Reshaping a nanobody against a bacterial gamma-glutamylcyclotransferase

The target is a bacterial protein annotated as a putative gamma-glutamylcyclotransferase. Its binding site is a patch of strands and loops, and the binder is a 117-residue nanobody. Nothing here is measured in an experiment: the structures and the effects on binding are all computational predictions.

Target sequence: MADIFTYGSLMYTPVWNTVASGGYKKSFATLENYVRRAVINQEYPVVLPQKNSVGVKGVVYFAVNQTDIRRLDEFEGIYYIRKREPVILENMKTIHAEVYILNDIYSAIASDEEWDQSHFEKSGITIFLTNYNGFSR

Starting nanobody: QVQLVESGGGLVQAGDSLRLSCAASGRTSDLRTMGWFRQAPGKERERVASINLSDGSTDYADSVKGRFTISRDNAKRTLYLQMNTLKPEDTAVYYCAALTFDWRVYWGQGTQVTVSS

Backbone model:
């Protein structure tokens, strides 16, 4: 089992439910020393290291089982690696959660622009789910 | 933007008390939670205590429960950490931290606390 920090499409229940089958408690959290960037021509983001950032807001899913972790690894694919990082909870307790960060081999997919979370909420979720073809059942 | 400045650190003997202060300035109306962290040489930074600024609820690391008290003034501009019955293991740089309602985290520069046996 692991705690999983999400900062993009997986923050949203419609997307999470296409990948994971288990029910998990969740909370907002902050990932420090990273910035979130749009992926070129895609509706989803990556995070890149950046020292002294004020952090990336995300959602931690607690105690995710190994079956669902394997599904998440397949969903995220080759552009991401899963790395254990400190994240800060609302009560300021630090936990070590696993985070999908940009695989540096594929650094060219990241744009210089911040990911537009408001756009994703309004229309990007539908575009993403239509184009993704889903995790095979 | 939020700026945090710690003060009140120093060298004390085991069993002594010390009070840390953290002056907050800037957009302090945006703050959700404040807390104290510490980092000893060669160790990860750890949360010592936190306080929710809307309801006043507090949380403490097990290693400091009963000895340390977090508090703030009514204006919400100064955070305190009262440290009683200090032990050599409490030696660390102590940091003030603030979490905003949009989930940004701000840190102070730190103040050294050294507890000699």

Residues are numbered sequentially along each chain, not by an antibody scheme. The target's strands contribute Phe28, Thr30, Lys57, Ile88, Leu89, Met92, Lys93, Thr94 and His96, and its loops add Glu32, Ser53, Val54, Glu90 and Asn91. The nanobody meets them with its three binding loops (CDR1 to CDR3) and part of its framework. Each mutant is made from the best design so far, the baseline, and compared with it.

The first mutant combines p.Ser50Tyr in CDR2 with p.Leu99Pro and p.Trp103Ser in CDR3, and predicted binding is far weaker. No reliable pose emerges. In the baseline, Ser50 hydrogen-bonds to the backbone of target Asn91, Leu99 touches target Glu90, and Trp103 spreads over target Phe28, Ala29, Lys57, Leu89 and Glu90. Losing that broad ring could be costly, but so could crowding position 50 or kinking the loop with proline.

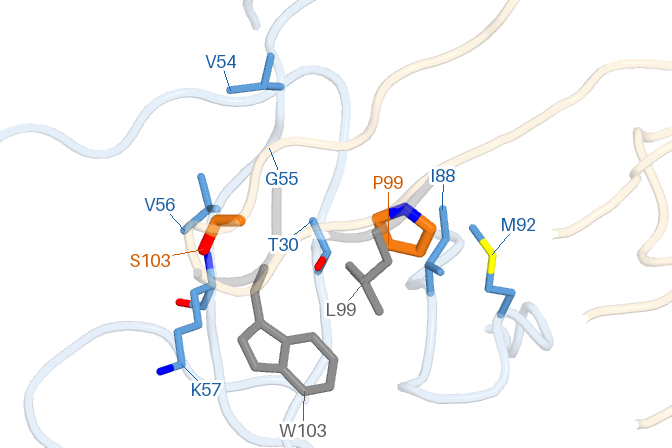
Mutations p.Trp103Ser and p.Leu99Pro laid onto the baseline pose near target Thr30, Lys57 and Ile88, with old side chains gray, new ones orange and target residues blue. Throughout, dashed lines are the polar contacts of just the one model drawn; only those that persist from model to model count as bonds in the text.

With p.Thr33Ala in CDR1 and p.Thr100Asp and p.Arg104Gly in CDR3, the modelled interface improves. Ala33 still rests on target Met92 but gives up threonine's hydrogen bond to the backbone of target Glu90, and the nanobody's Arg32 and Leu99 stop packing on that glutamate. Gly104 only grazes target Val54, where arginine packed, and position 100 has no steady contact before or after. These losses do not explain the gain. All three mutations enter the baseline.

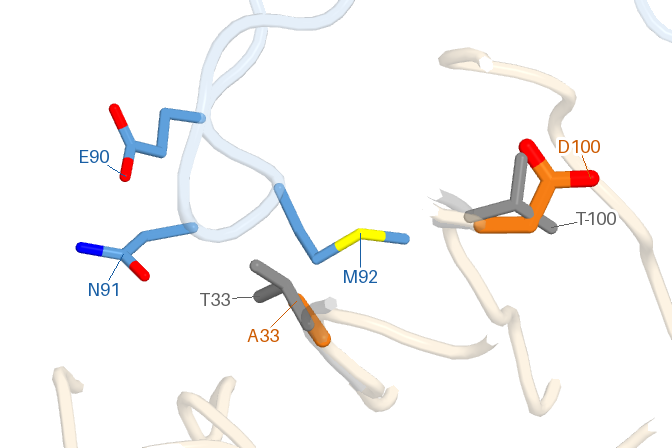
Mutations p.Thr33Ala and p.Thr100Asp, with target Glu90, Asn91 and Met92.

Adding p.Ser29Asp in CDR1, with p.Trp103Tyr and p.Gly104Ser in CDR3, is predicted to strengthen binding. Tyr103 keeps tryptophan's packing on target Phe28, Lys57 and Glu90 and its backbone hydrogen bond to target Thr30. It lets go of target Ala29 and Leu89 but gains a hydrogen bond to Glu90, a natural partner for a hydroxyl. Ser104 restores packing on target Val54, and the nanobody's Leu99 returns to Glu90. Position 29 stays out of steady contact. The credit cannot yet be divided, and this mutant becomes the baseline.

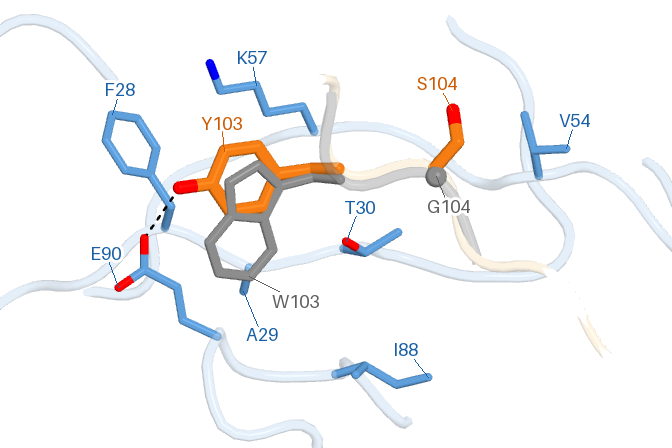
Mutations p.Trp103Tyr and p.Gly104Ser, with target Phe28, Thr30, Val54, Lys57 and Glu90.

On its own, p.Tyr103Lys is predicted to impair binding severely, leaving no trustworthy pose. Lysine might in principle pair with target Glu90, but it has no ring to lay against target Phe28 and would bring positive charge near target Lys57.

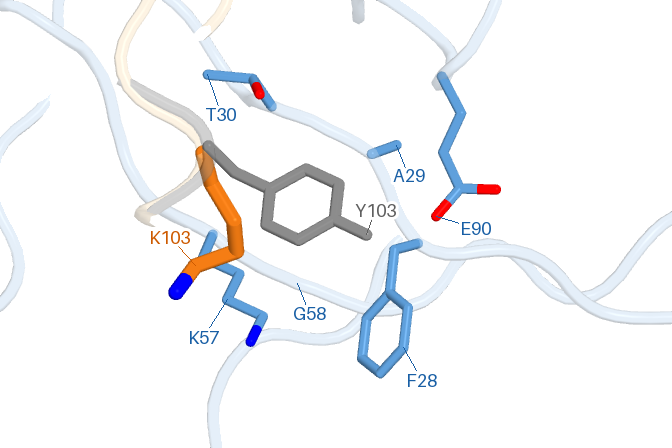
Mutation p.Tyr103Lys laid onto the baseline pose, with target Phe28, Lys57 and Glu90.

The reversion p.Tyr103Trp makes predicted binding weaker. The larger ring recovers its contacts with target Ala29 and Leu89 but loses the hydrogen bond to target Glu90. This isolates tyrosine's advantage and suggests that a well-placed polar bond is worth more here than extra surface. Tyr103 stays.

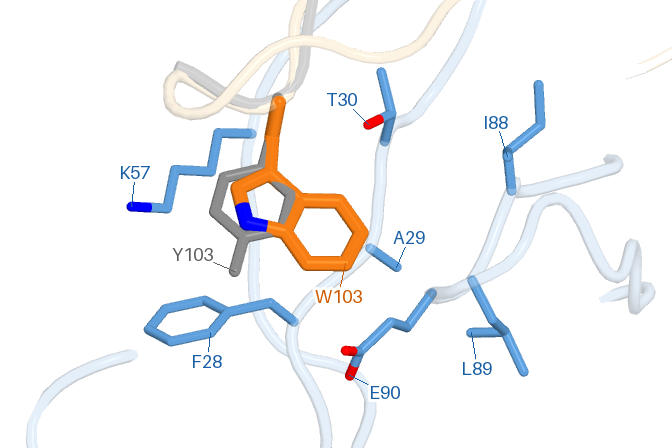
Mutation p.Tyr103Trp, with target Phe28, Ala29, Leu89 and Glu90.

Under p.Ala33Arg, p.Ala98Ile and p.Leu99Ser, the modelled interface deteriorates sharply and the nanobody cannot be placed with confidence. In the baseline, Ala33 packs on target Met92, Ala98 in CDR3 just brushes it, and Leu99 lies against target Glu90. Larger side chains may crowd the methionine, though shortening Leu99 could also contribute.

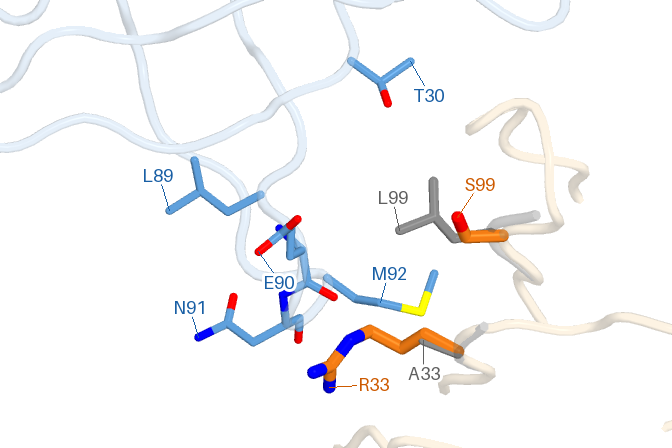
Mutations p.Ala33Arg and p.Leu99Ser laid onto the baseline pose, with target Glu90, Asn91 and Met92.

Next come p.Ser50Gly, p.Tyr103Phe and p.Ser104Pro, and predicted binding is much weaker, with the pose uncertain. The mutant removes the hydroxyls that face target Asn91 and Glu90, and puts a rigid proline where serine packed on target Val54. Any of these could be responsible.

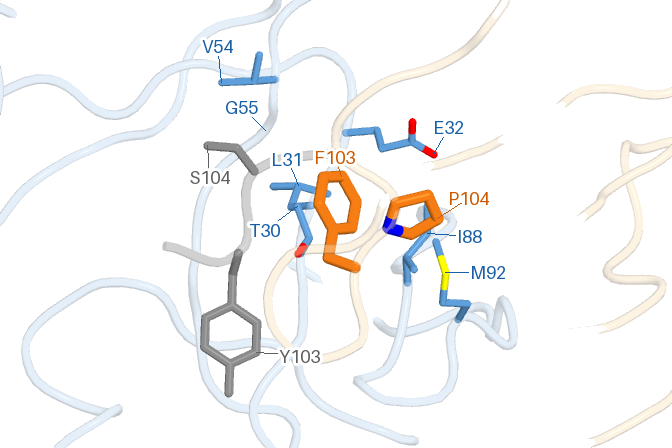
Mutations p.Tyr103Phe and p.Ser104Pro laid onto the baseline pose, with target Thr30, Val54 and Ile88.

The single mutation p.Ser50Leu is predicted to weaken binding greatly, and no dependable pose is found. Serine packs on target Met92 while bonding to the backbone of target Asn91. Leucine might seem a good neighbour for methionine, but its side chain cannot make that bond and probably needs more room.

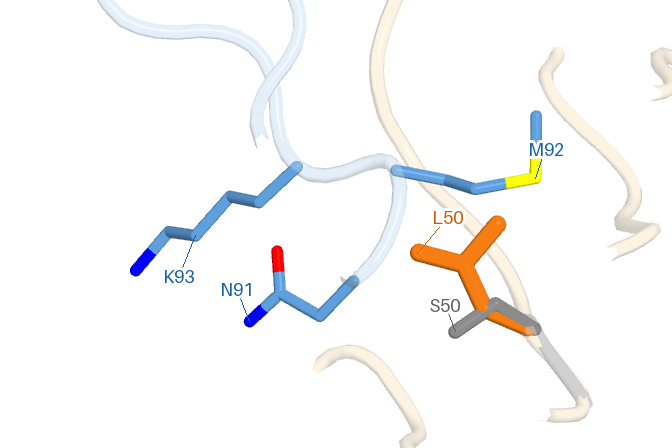
Mutation p.Ser50Leu laid onto the baseline pose, with target Asn91, Met92 and Lys93.

With p.Tyr103Asp, the modelled interface deteriorates so far that no clear pose remains. Aspartate could complement target Lys57, but it lacks the ring that covered target Phe28 and risks repelling target Glu90. Neither charge has substituted for tyrosine.

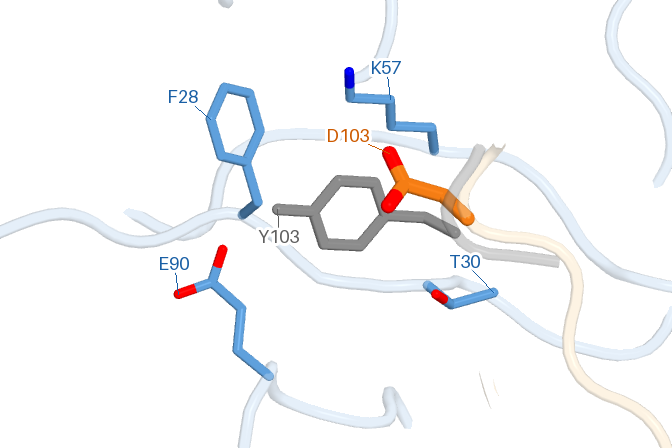
Mutation p.Tyr103Asp laid onto the baseline pose, with target Phe28, Lys57 and Glu90.

Trimming CDR1 with p.Ala33Gly leaves predicted binding far weaker and the pose unresolved. Only a methyl group is removed, but it is the side chain that packs on target Met92. Glycine may leave a gap there, loosen the loop, or both.

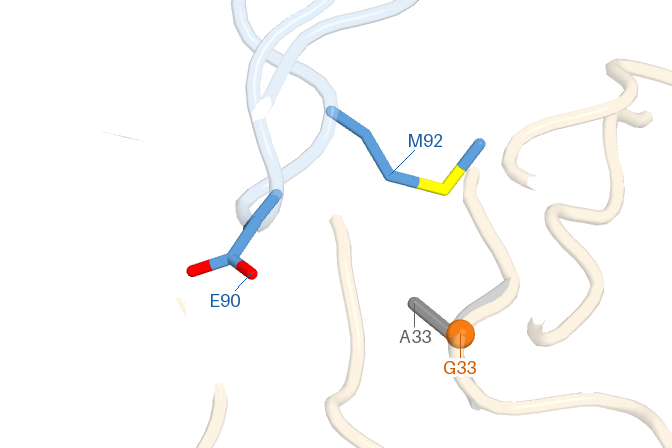
Mutation p.Ala33Gly laid onto the baseline pose, with target Glu90 and Met92.

A run of CDR3 mutations, p.Tyr103Val, p.Ser104Trp and p.Val105Arg, is predicted to impair binding heavily and yields no convincing pose. In the baseline, Val105 packs on target Thr30 and Ile88 and shares a backbone hydrogen bond with target Val54. The mutant puts a charge in that largely nonpolar spot, adds bulk next door and removes the ring at 103, so the causes cannot be separated.

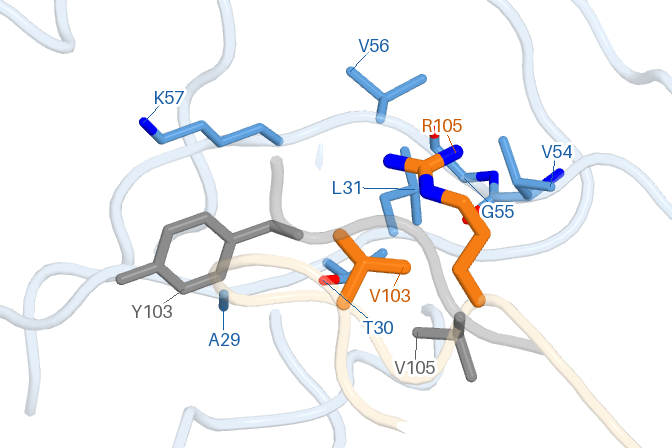
Mutations p.Val105Arg and p.Tyr103Val laid onto the baseline pose, with target Thr30, Val54 and Lys57.

For p.Gly35Ala in CDR1, together with p.Tyr103Trp and p.Val105Thr, predicted binding is much weaker and the placement is unreliable. Tryptophan alone cost less, so the other mutations probably add to the damage. Alanine adds bulk where glycine skimmed target Met92, and threonine brings a polar group to the spot beside target Ile88.

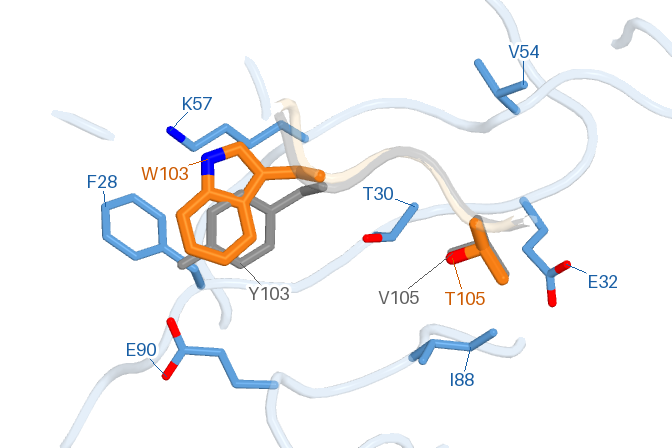
Mutations p.Tyr103Trp and p.Val105Thr laid onto the baseline pose, with target Phe28, Thr30, Ile88 and Glu90.

Combining p.Ser50Ile with the CDR3 mutations p.Asp102Asn and p.Tyr106Phe makes the modelled interface deteriorate steeply, without a credible pose. In the baseline, Asp102 lightly touches target Lys57 and Tyr106 packs on target Val54. Those substitutions preserve shape, whereas isoleucine, like leucine, cannot replace serine's bond to target Asn91. Position 50 is the likeliest cause, though it is not isolated here.

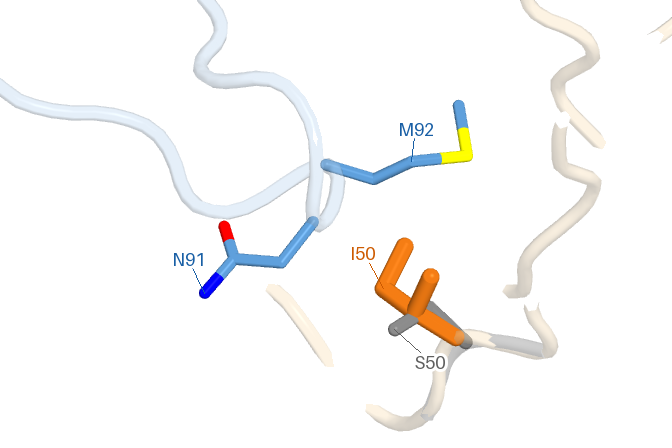
Mutation p.Ser50Ile laid onto the baseline pose, with target Asn91 and Met92.

The polar substitution p.Ser50Asn is predicted to weaken binding substantially. Asparagine keeps both the bond to the backbone of target Asn91 and the packing on target Met92. However, the nanobody's framework Arg47 loses its own bond to that backbone and sits close to the like charge of target Lys93. The larger side chain seems to disturb its neighbour, so hydrogen bonding alone is apparently not enough at position 50.

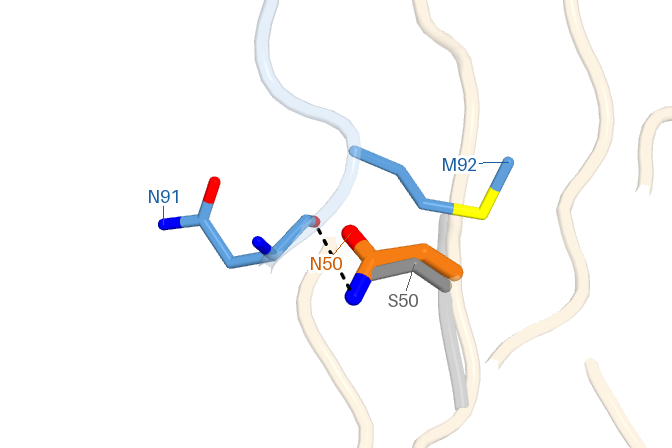
Mutation p.Ser50Asn, with target Asn91 and Met92.

Removing one hydroxyl with p.Tyr103Phe makes predicted binding far weaker. The ring still packs on target Phe28, Lys57 and Glu90, and the backbone still bonds to target Thr30. The hydrogen bond to Glu90 is gone, and a salt bridge gained between that residue and the nanobody's Arg32 does not compensate. Tryptophan also lacks the bond but suffers less, perhaps because it covers more surface.

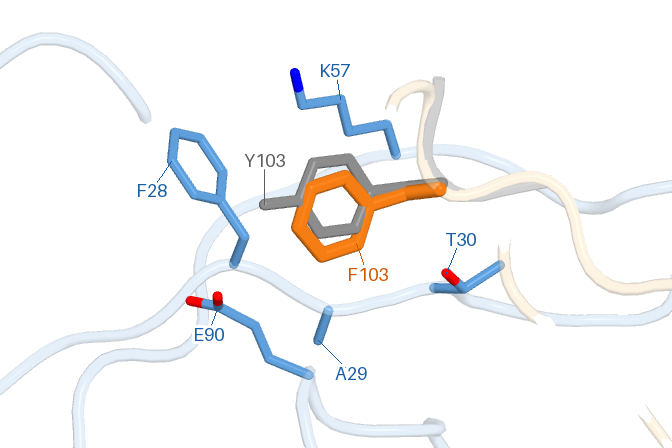
Mutation p.Tyr103Phe, with target Phe28, Thr30, Lys57 and Glu90.

Together, p.Arg32Tyr in CDR1 and p.Ala97Met and p.Tyr103Ser in CDR3 are predicted to impair binding badly, with no well-defined pose. Baseline Arg32 and Ala97 only graze target Glu90 and Met92, respectively. Serine has a hydroxyl but lacks tyrosine's reach and ring, a plausible cause, though the other mutations may contribute.

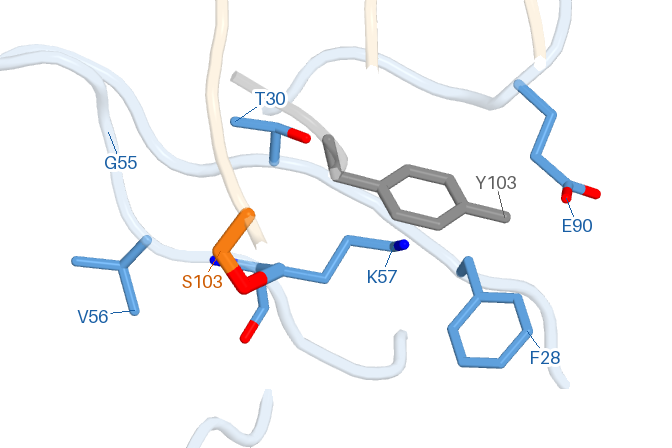
Mutation p.Tyr103Ser laid onto the baseline pose, with target Phe28, Thr30, Lys57 and Glu90.

With p.Val105Leu in CDR3, predicted binding is stronger. Leucine keeps the backbone hydrogen bond to target Val54 and the packing on target Ile88, while trading contact with target Thr30 for target Glu32. The longer nonpolar side chain probably fills this space better. The mutation is kept.

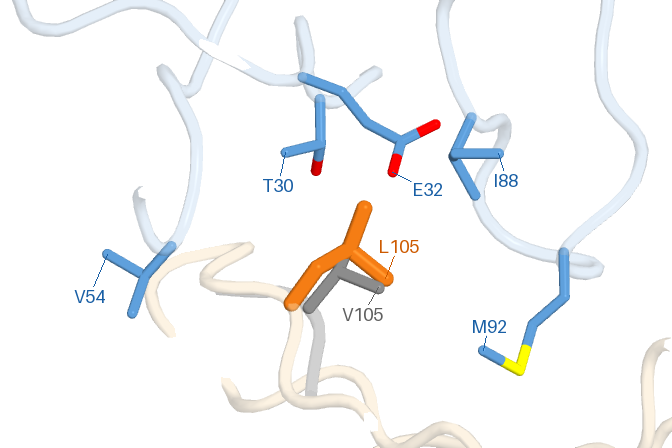
Mutation p.Val105Leu, with target Thr30, Glu32, Val54 and Ile88.

This mutant is the best design overall, with a confidently modelled interface and far stronger predicted binding than the start. It carries p.Ser29Asp, p.Thr33Ala, p.Thr100Asp, p.Trp103Tyr, p.Arg104Ser and p.Val105Leu.

Final nanobody: QVQLVESGGGLVQAGDSLRLSCAASGRTDDLRAMGWFRQAPGKERERVASINLSDGSTDYADSVKGRFTISRDNAKRTLYLQMNTLKPEDTAVYYCAALDFDYSLYWGQGTQVTVSS

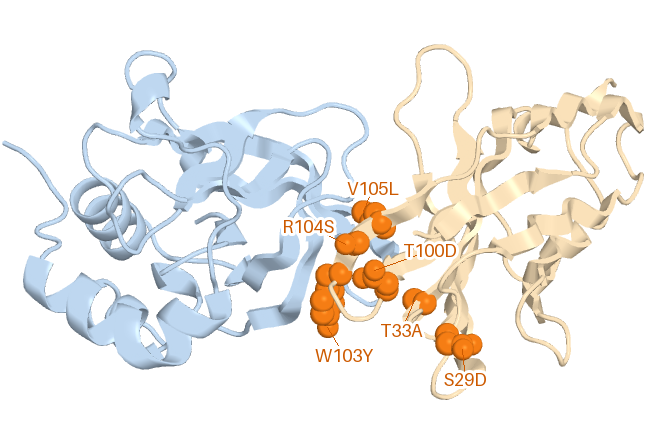
The final complex, with the target pale blue, the nanobody pale orange and side chains that differ from the start shown as orange spheres.

For this target, the predictions favor tyrosine at nanobody position 103, with its ring against target Phe28 and Lys57 and its hydroxyl available to target Glu90. They favor nonpolar leucine at 105 beside target Ile88, flanked by Ser104 and Tyr106 on target Val54. Around target Met92 they favor small side chains: alanine at 33, and serine at 50 to bond with the backbone of target Asn91.

The framework supplies the rest of the modelled interface, though none of these positions is varied. Its Phe37 and Arg47 pack on target Met92, Arg47 also bonds to target Asn91, Glu44 bonds to target His96, and Arg45 and Trp107 engage target Glu32. The predictions argue against enlarging position 50, shrinking 33 to glycine, and giving 103 a charge or stripping it of its ring or hydroxyl.